Varying a nanobody against ribosomal protein uL22

The target is large ribosomal subunit protein uL22 from Syntrophus aciditrophicus.

Target sequence: MEAKATAKYIRISPQKARLVVDLIRGKKVDDAREILNYSRKRSGQIVGKVLKSAFANAVQNPNIDEKILFVKEIFVDQGPSMKRWRARAQGRAASIKKRMSHITVILDEK

Starting nanobody, numbered sequentially rather than by an antibody scheme: DVQLQESGGGLVQAGGSLRLSCAASGSSIRDYTVGWWRQAPGKEREFVARIGSYDIVVLADSVKGRFTISIDSAENTLALQMNRLKPEDTAVYYCFARNGVDYWGQGTQVTVSS

In silico complex, binder last:
Amino acid sequence: MEAKATAKYIRISPQKARLVVDLIRGKKVDDAREILNYSRKRSGQIVGKVLKSAFANAVQNPNIDEKILFVKEIFVDQGPSMKRWRARAQGRAASIKKRMSHITVILDEK
Amino acid sequence: DVQLQESGGGLVQAGGSLRLSCAASGSSIRDYTVGWWRQAPGKEREFVARIGSYDIVVLADSVKGRFTISIDSAENTLALQMNRLKPEDTAVYYCFARNGVDYWGQGTQVTVSS
Repeated sequence: MEAKATAKYIRISPQKARLVVDLIRGKKVDDAREILNYSRKRSGQIVGKVLKSAFANAVQNPNIDEKILFVKEIFVDQGPSMKRWRARAQGRAASIKKRMSHITVILDEK
Repeated sequence: DVQLQESGGGLVQAGGSLRLSCAASGSSIRDYTVGWWRQAPGKEREFVARIGSYDIVVLADSVKGRFTISIDSAENTLALQMNRLKPEDTAVYYCFARNGVDYWGQGTQVTVSS
């Protein structure tokens, strides 16, 4: 039985998010939670919230064995970019792209 | 392995309250998905409540708003607070723990008279 959660429009670059999601792919939920708790990074907190959401969806079935739930799939999609403009010396402006991410967690029983 | 022992059952008037306790030994209760099931005479065992990771609680619809489940990690116990009891809550209540394999207590009788 699969359970899924997606967080969209997260203000973190896909590259930063992927560093964290790669740490927990294939881990049991409780192990992944400990990994993310010790990360002490904002990206770890964000991914941790998505993991918690997927877990909450999974445990709606009263017969599920949550101790064998594991991160079957986890991935980051690139979301829309925001452009920001900074004034520069001599009157020129430069654009800075701020990327967003969509993070998906899929759990299953091992 | 874990051993489970229920206590706190008894006879109570409708509208009353009882608090069930389940003492775990042999392993930490936090290593398991834990909860309560109940079985009335002639019926199949039915889910009542469970609590697990993130302290996320799941309750059967028939007991929502009336029952509360909790863990005391220091005492290694699971509790079920049952309020506004009804005659249809009459059953043997079983503590259970699951981690790949199911473990059950021997049950405690709850009888709610009208």

Every structure and binding outcome here is a computed prediction, with no measured affinity behind it.

The first mutant changes the binder's threonine 33 to arginine, in CDR1, and ranks far worse than the starting design, our reference. Thr33 rests against the target's Glu66, while the mutant has no reliable modelled pose. An arginine might seem a natural partner for that glutamate, but the binder's Arg50 already forms a salt bridge with it, so the two long, positive side chains may compete.

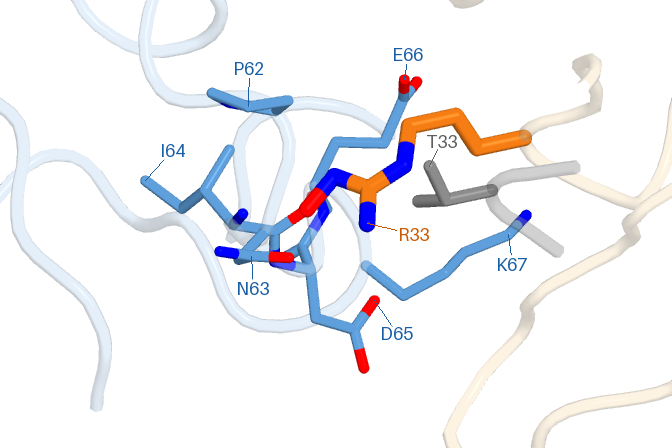
Threonine 33 to arginine near target Asp65, Glu66 and Lys67, with the old side chain gray, the new one orange and target residues blue. These views use one predicted model apiece and draw its polar contacts as dashes; the text counts only contacts that most of the models share.

Changing arginine 98 to tyrosine, in CDR3, is predicted to be very damaging. Arg98 lies along the target loop at Asn63 and Asp65 and hydrogen bonds to the backbone of Asn63. With tyrosine, the binder cannot be placed with confidence. A broad, stiff ring may follow this loop less easily than a flexible chain.

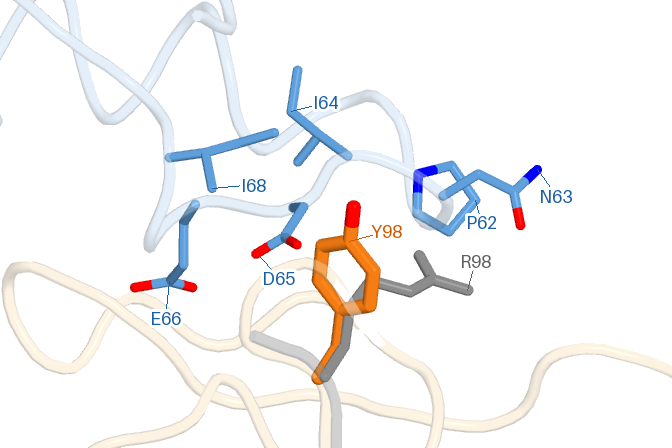
Arginine 98 to tyrosine, overlaid on the earlier pose beside target Asn63 and Asp65.

Arginine 98 to glutamine is predicted to be tolerated, ranking level with the reference, which keeps its arginine. Gln98 still touches the target's Asp65 but gives up Asn63, and the binder's Arg50 stops packing against target Val59. Neither the positive charge at 98 nor its hydrogen bond seems essential here.

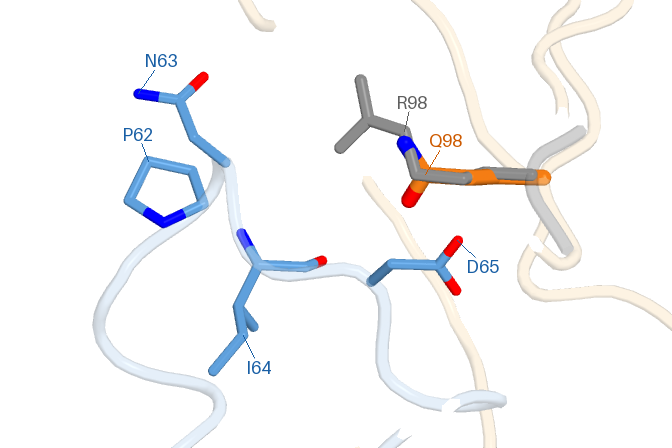
Arginine 98 to glutamine beside target Asn63 and Asp65.

Next door, asparagine 99 to tyrosine leaves the ranking about the same. Asn99 leans on the target's Lys67, and the longer tyrosine also reaches Ile68 and hydrogen bonds to Lys28. Meanwhile the binder's Arg50 loses its salt bridge to target Glu66, so gains and losses may cancel. Asn99 stays.

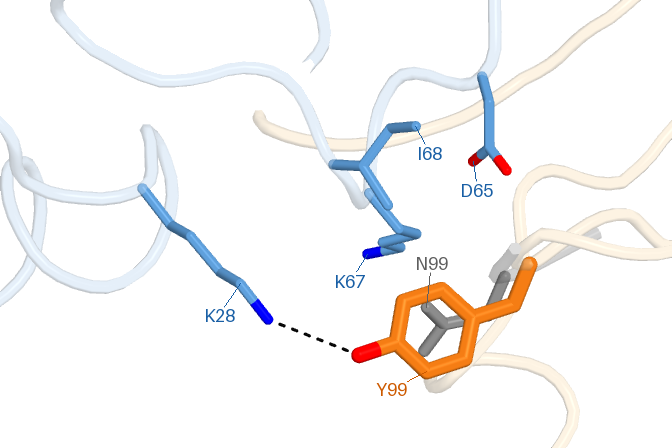
Asparagine 99 to tyrosine with target Lys28, Lys67 and Ile68.

Threonine 33 to valine, together with tyrosine 54 to histidine in CDR2, makes a much poorer predicted binder, with no dependable pose. Valine removes a hydroxyl near the target's Glu66. Histidine shrinks the ring that sits against target Arg33, Lys52 and Phe55 on a helical surface. Either replacement, or both, could be responsible.

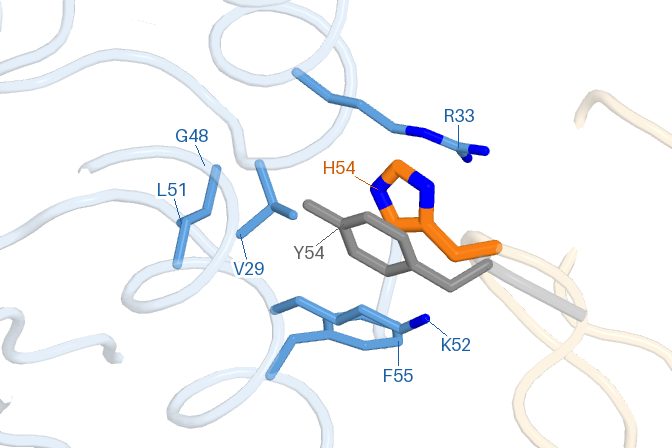
Tyrosine 54 to histidine, overlaid on the earlier pose near target Arg33, Lys52 and Phe55.

On its own, tyrosine 54 to leucine is predicted to diminish binding sharply, and again no trustworthy pose emerges. Leucine is hydrophobic, but it lacks the flat face that tyrosine offers to the target's Phe55 and the long side chains of Arg33 and Lys52. This patch appears to need a large aromatic ring.

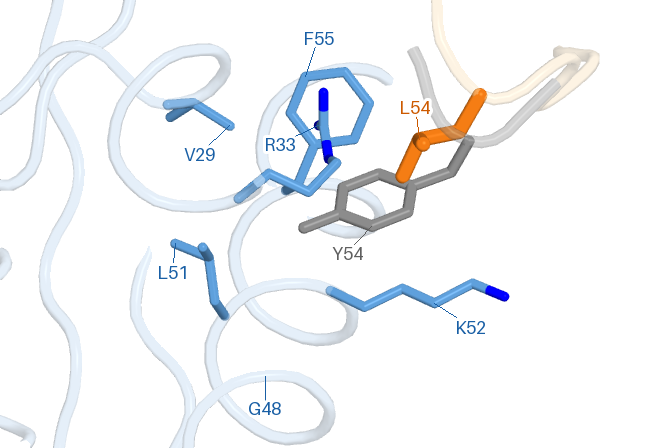
Tyrosine 54 to leucine among target Arg33, Lys52 and Phe55.

Isoleucine 29 to phenylalanine in CDR1, paired with arginine 50 to asparagine in CDR2, ranks better, and this mutant becomes the reference. Position 29 has no consistent contact with the target before or after. Arg50 had packed against target Val59 and Pro62, hydrogen bonded to the Val59 backbone and paired with Glu66, whereas Asn50 only grazes Pro62. Those losses do not explain the gain, and neither replacement can take the credit alone.

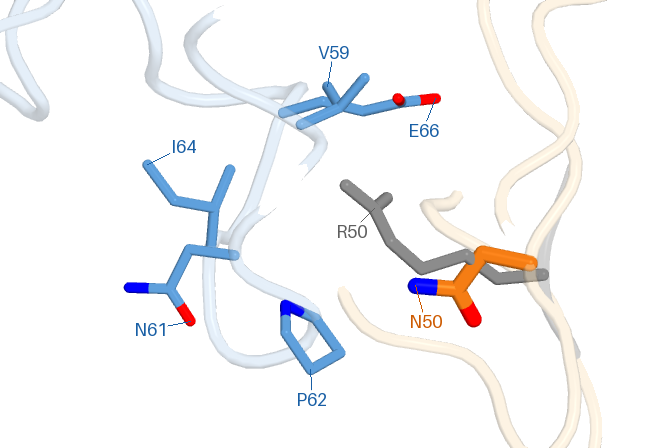
Arginine 50 to asparagine near target Val59, Pro62 and Glu66.

From this new reference, arginine 98 to lysine ranks worse. Lysine keeps the charge, the hydrogen bond to the target's Asn63 backbone and the packing against Asp65, so the contacts give no reason for the drop. Even a conservative replacement can carry a predicted cost.

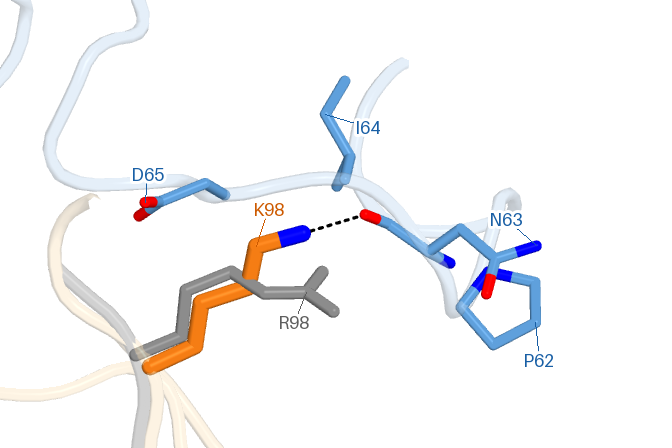
Arginine 98 to lysine next to target Asn63 and Asp65.

Combining threonine 33 to serine with glycine 100 to tryptophan, in CDR3, is predicted to be highly damaging and leaves the pose uncertain. In the reference, Thr33 packs on the target's Glu66 and hydrogen bonds to its backbone, while the Gly100 backbone bonds to Asp65. Serine's missing methyl group or tryptophan's bulk could unsettle this loop contact, but their effects cannot be separated.

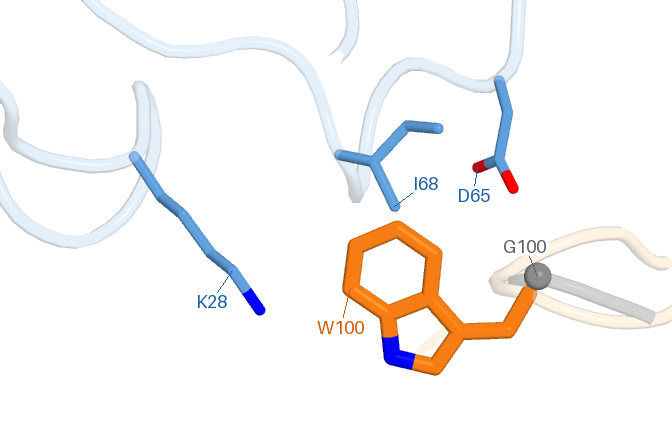
Glycine 100 to tryptophan, overlaid on the earlier pose near target Lys28, Asp65 and Ile68.

Arginine 98 to threonine also ranks far worse, without a credible pose. A short, branched side chain probably cannot stretch along the target's Asn63 and Asp65 as arginine does. The replacements that retain a pose here, glutamine and lysine, are both longer and flexible.

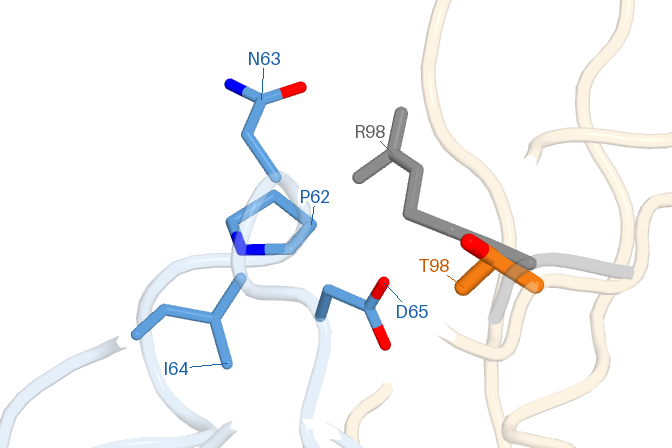
Arginine 98 to threonine, overlaid on the earlier pose beside target Asn63 and Asp65.

Tyrosine 54 to tryptophan is predicted to boost binding and is carried into the reference. Trp54 keeps tyrosine's contacts with the target's Arg33, Lys52 and Phe55 and extends to Val29 and Leu51. The larger ring system likely covers more of the hydrophobic surface between these helical residues, consistent with the poor showing of the smaller leucine.

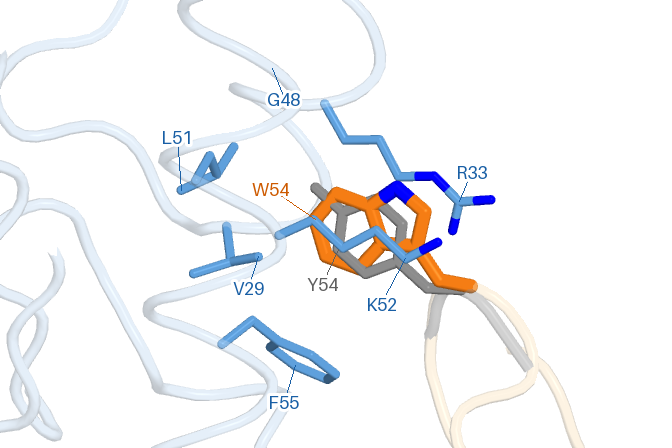
Tyrosine 54 to tryptophan among target Val29, Arg33, Leu51, Lys52 and Phe55.

Asparagine 50 to aspartate gives a poorer predicted binder. Both side chains merely brush the target's Pro62, but hydrogen bonds shift nearby. The binder's Thr33 trades its bonds to target Asp65 and the Glu66 backbone for one to the Glu66 side chain. Binder Ser53 loses a bond to Glu66, and Arg98 gains one to the Pro62 backbone. A negative charge may be unwelcome near this acidic loop.

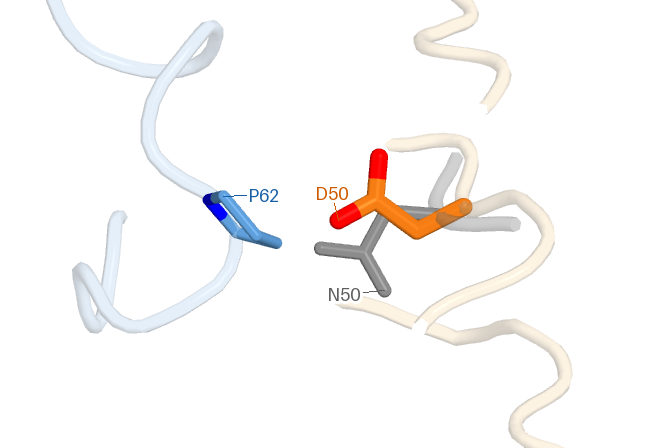
Asparagine 50 to aspartate with target Pro62.

Isoleucine 56 to valine in CDR2, made along with glycine 100 to isoleucine, is predicted to be neutral and is not kept. The shorter Val56 holds on to the target's Phe55 and Ala56 but no longer reaches Lys52. Ile100 makes the same backbone hydrogen bond to target Asp65 as glycine does. The pair largely preserves the existing chemistry, which may be why little changes.

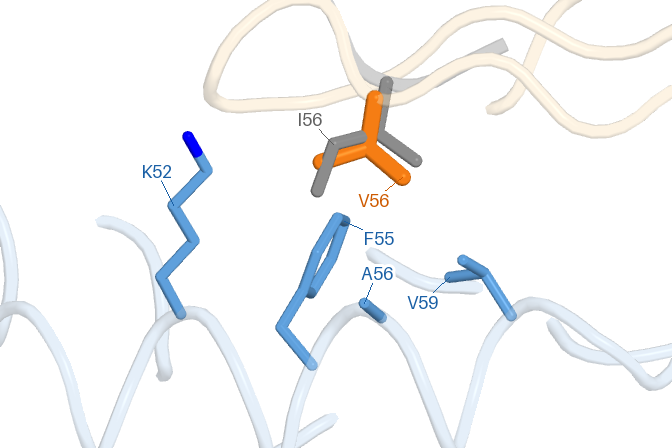
Isoleucine 56 to valine against target Lys52, Phe55 and Ala56.

With isoleucine 56 to arginine, the ranking falls a long way. Arg56 leaves the target's Lys52, Phe55 and Ala56 and touches Val59 instead, while the binder's Thr33 loses its hydrogen bonds to target Asp65 and the Glu66 backbone. A long, charged side chain seems a poor match for a mostly nonpolar helix face bordered by a lysine.

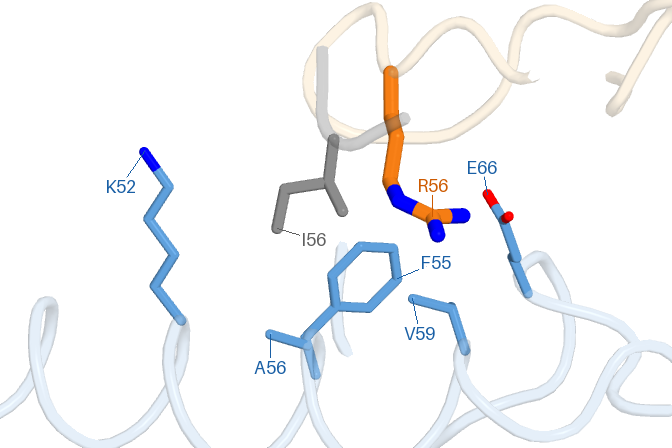
Isoleucine 56 to arginine near target Lys52, Phe55, Ala56 and Val59.

Tyrosine 32 to aspartate, in CDR1, ranks about level with the reference and is set aside. Tyr32 only skims the target's Lys67, and Asp32 finds no lasting partner. The backbone hydrogen bond to Lys67 passes from binder Arg30 to Asp31. Binder Thr33 swaps its hydrogen bonds for one to the target's Glu66 side chain, and Arg98 gains one to the Ile64 backbone. These rearrangements appear to balance out.

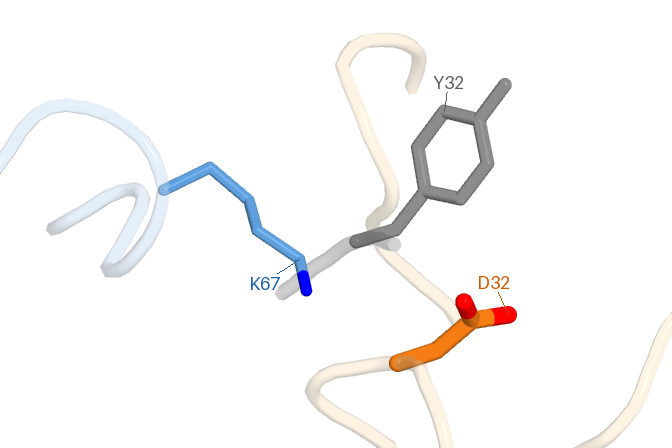
Tyrosine 32 to aspartate near target Lys67.

Glycine 100 to asparagine is predicted to be tolerated but brings no advantage, so glycine remains. The hydrogen bond to the target's Asp65 survives. It comes from the binder's backbone, which probably explains why a moderate side chain matters so little here.

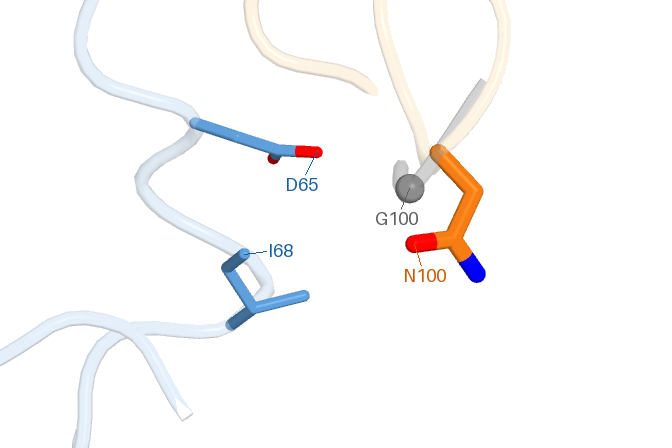
Glycine 100 to asparagine beside target Asp65 and Ile68.

A mutant carrying threonine 33 to alanine and arginine 98 to histidine ranks far worse and has no well-defined pose. Alanine lacks the hydroxyl with which Thr33 bonds to the target's Asp65 and Glu66, and histidine puts a short ring where Arg98 reaches for Asn63. Both alter the grip on the same target loop, and the blame cannot be divided.

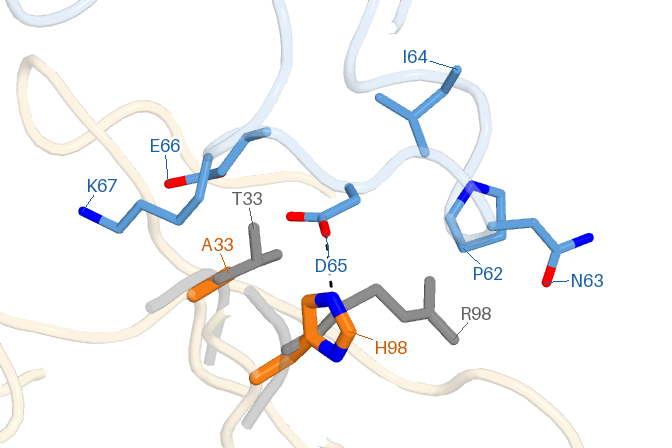
Arginine 98 to histidine and threonine 33 to alanine along the target loop from Pro62 to Lys67.

Threonine 33 to glutamine plus tryptophan 54 to tyrosine is predicted to diminish binding. Gln33 still lies against the target's Glu66 but hydrogen bonds to the Ile64 backbone in place of threonine's partners. Tyr54 gives up target Val29 and Leu51. Undoing the earlier tryptophan gain could account for the decline, leaving glutamine's own effect unclear.

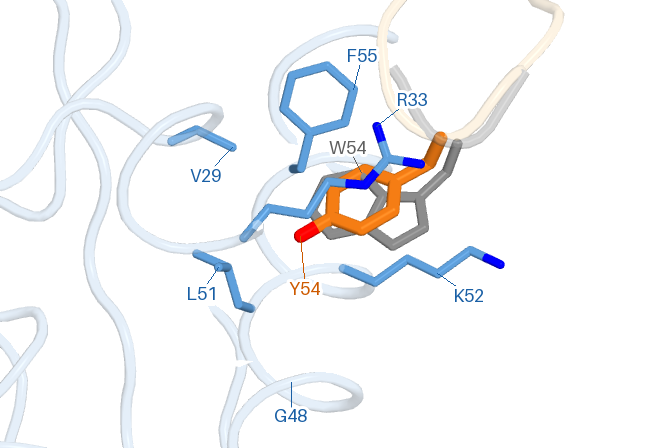
Tryptophan 54 to tyrosine among target Val29, Arg33, Leu51, Lys52 and Phe55.

Threonine 33 to arginine, made in the current reference, is predicted to be advantageous and is kept. The binder's Arg33 gives up threonine's hydrogen bonds but forms a salt bridge with the target's Glu66 and packs against both Glu66 and Val59. The same replacement ranked far worse in the starting design, where Arg50 held those partners. Asn50 plausibly leaves them free, although positions 29 and 54 have changed too. The value of a replacement depends on the residues around it.

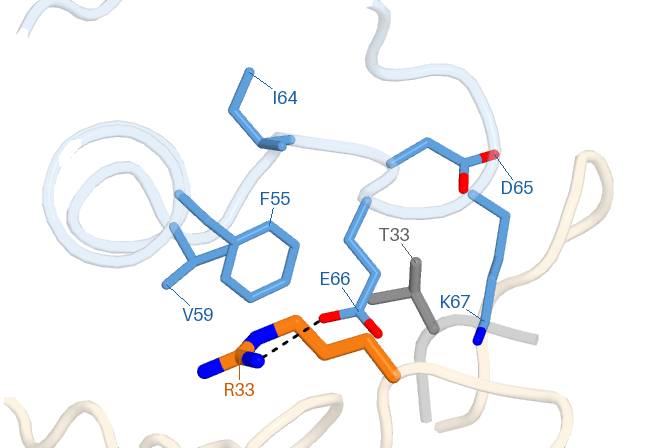
Threonine 33 to arginine with target Val59 and Glu66.

That mutant is the best design overall. It combines Phe29, Arg33, Asn50 and Trp54, ranks far better than the starting nanobody and has a confidently predicted interface.

Final sequence: DVQLQESGGGLVQAGGSLRLSCAASGSSFRDYRVGWWRQAPGKEREFVANIGSWDIVVLADSVKGRFTISIDSAENTLALQMNRLKPEDTAVYYCFARNGVDYWGQGTQVTVSS

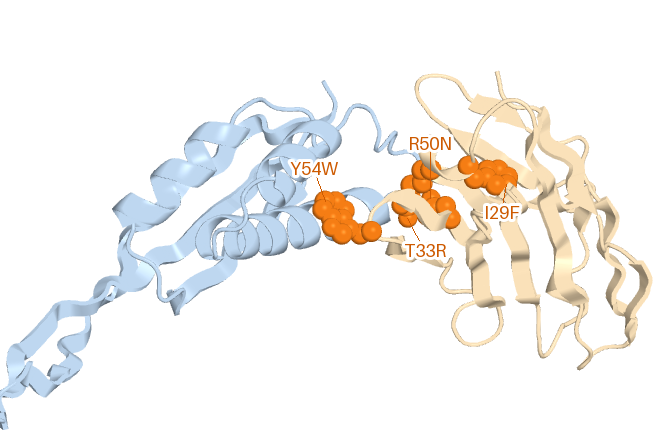
The whole final complex, with the target pale blue, the binder pale orange and side chains that differ from the start as orange spheres.

The predictions favor a binder that covers the target's helical patch with hydrophobic side chains and meets the neighboring loop with polar groups. On the helices, they favor a large aromatic at binder position 54, ideally tryptophan, spanning target Val29, Arg33, Leu51, Lys52 and Phe55. A branched nonpolar residue at 56 suits target Phe55 and Ala56, and binder Val58 and Phe47 extend the packing to target Val59 and Pro62.

At the loop, they favor an arginine paired with target Glu66, best supplied from position 33 with a neutral asparagine at 50, while binder Ser53 hydrogen bonds to the same glutamate. Position 98 does best with arginine along target Asn63 and Asp65, though glutamine is tolerated in the starting design. Position 100 bonds to Asp65 through its backbone and accepts moderate side chains. The predictions argue against arginines at both 33 and 50, aspartate at 50, a smaller side chain at 54, arginine at 56, and lysine, threonine or a ring at 98.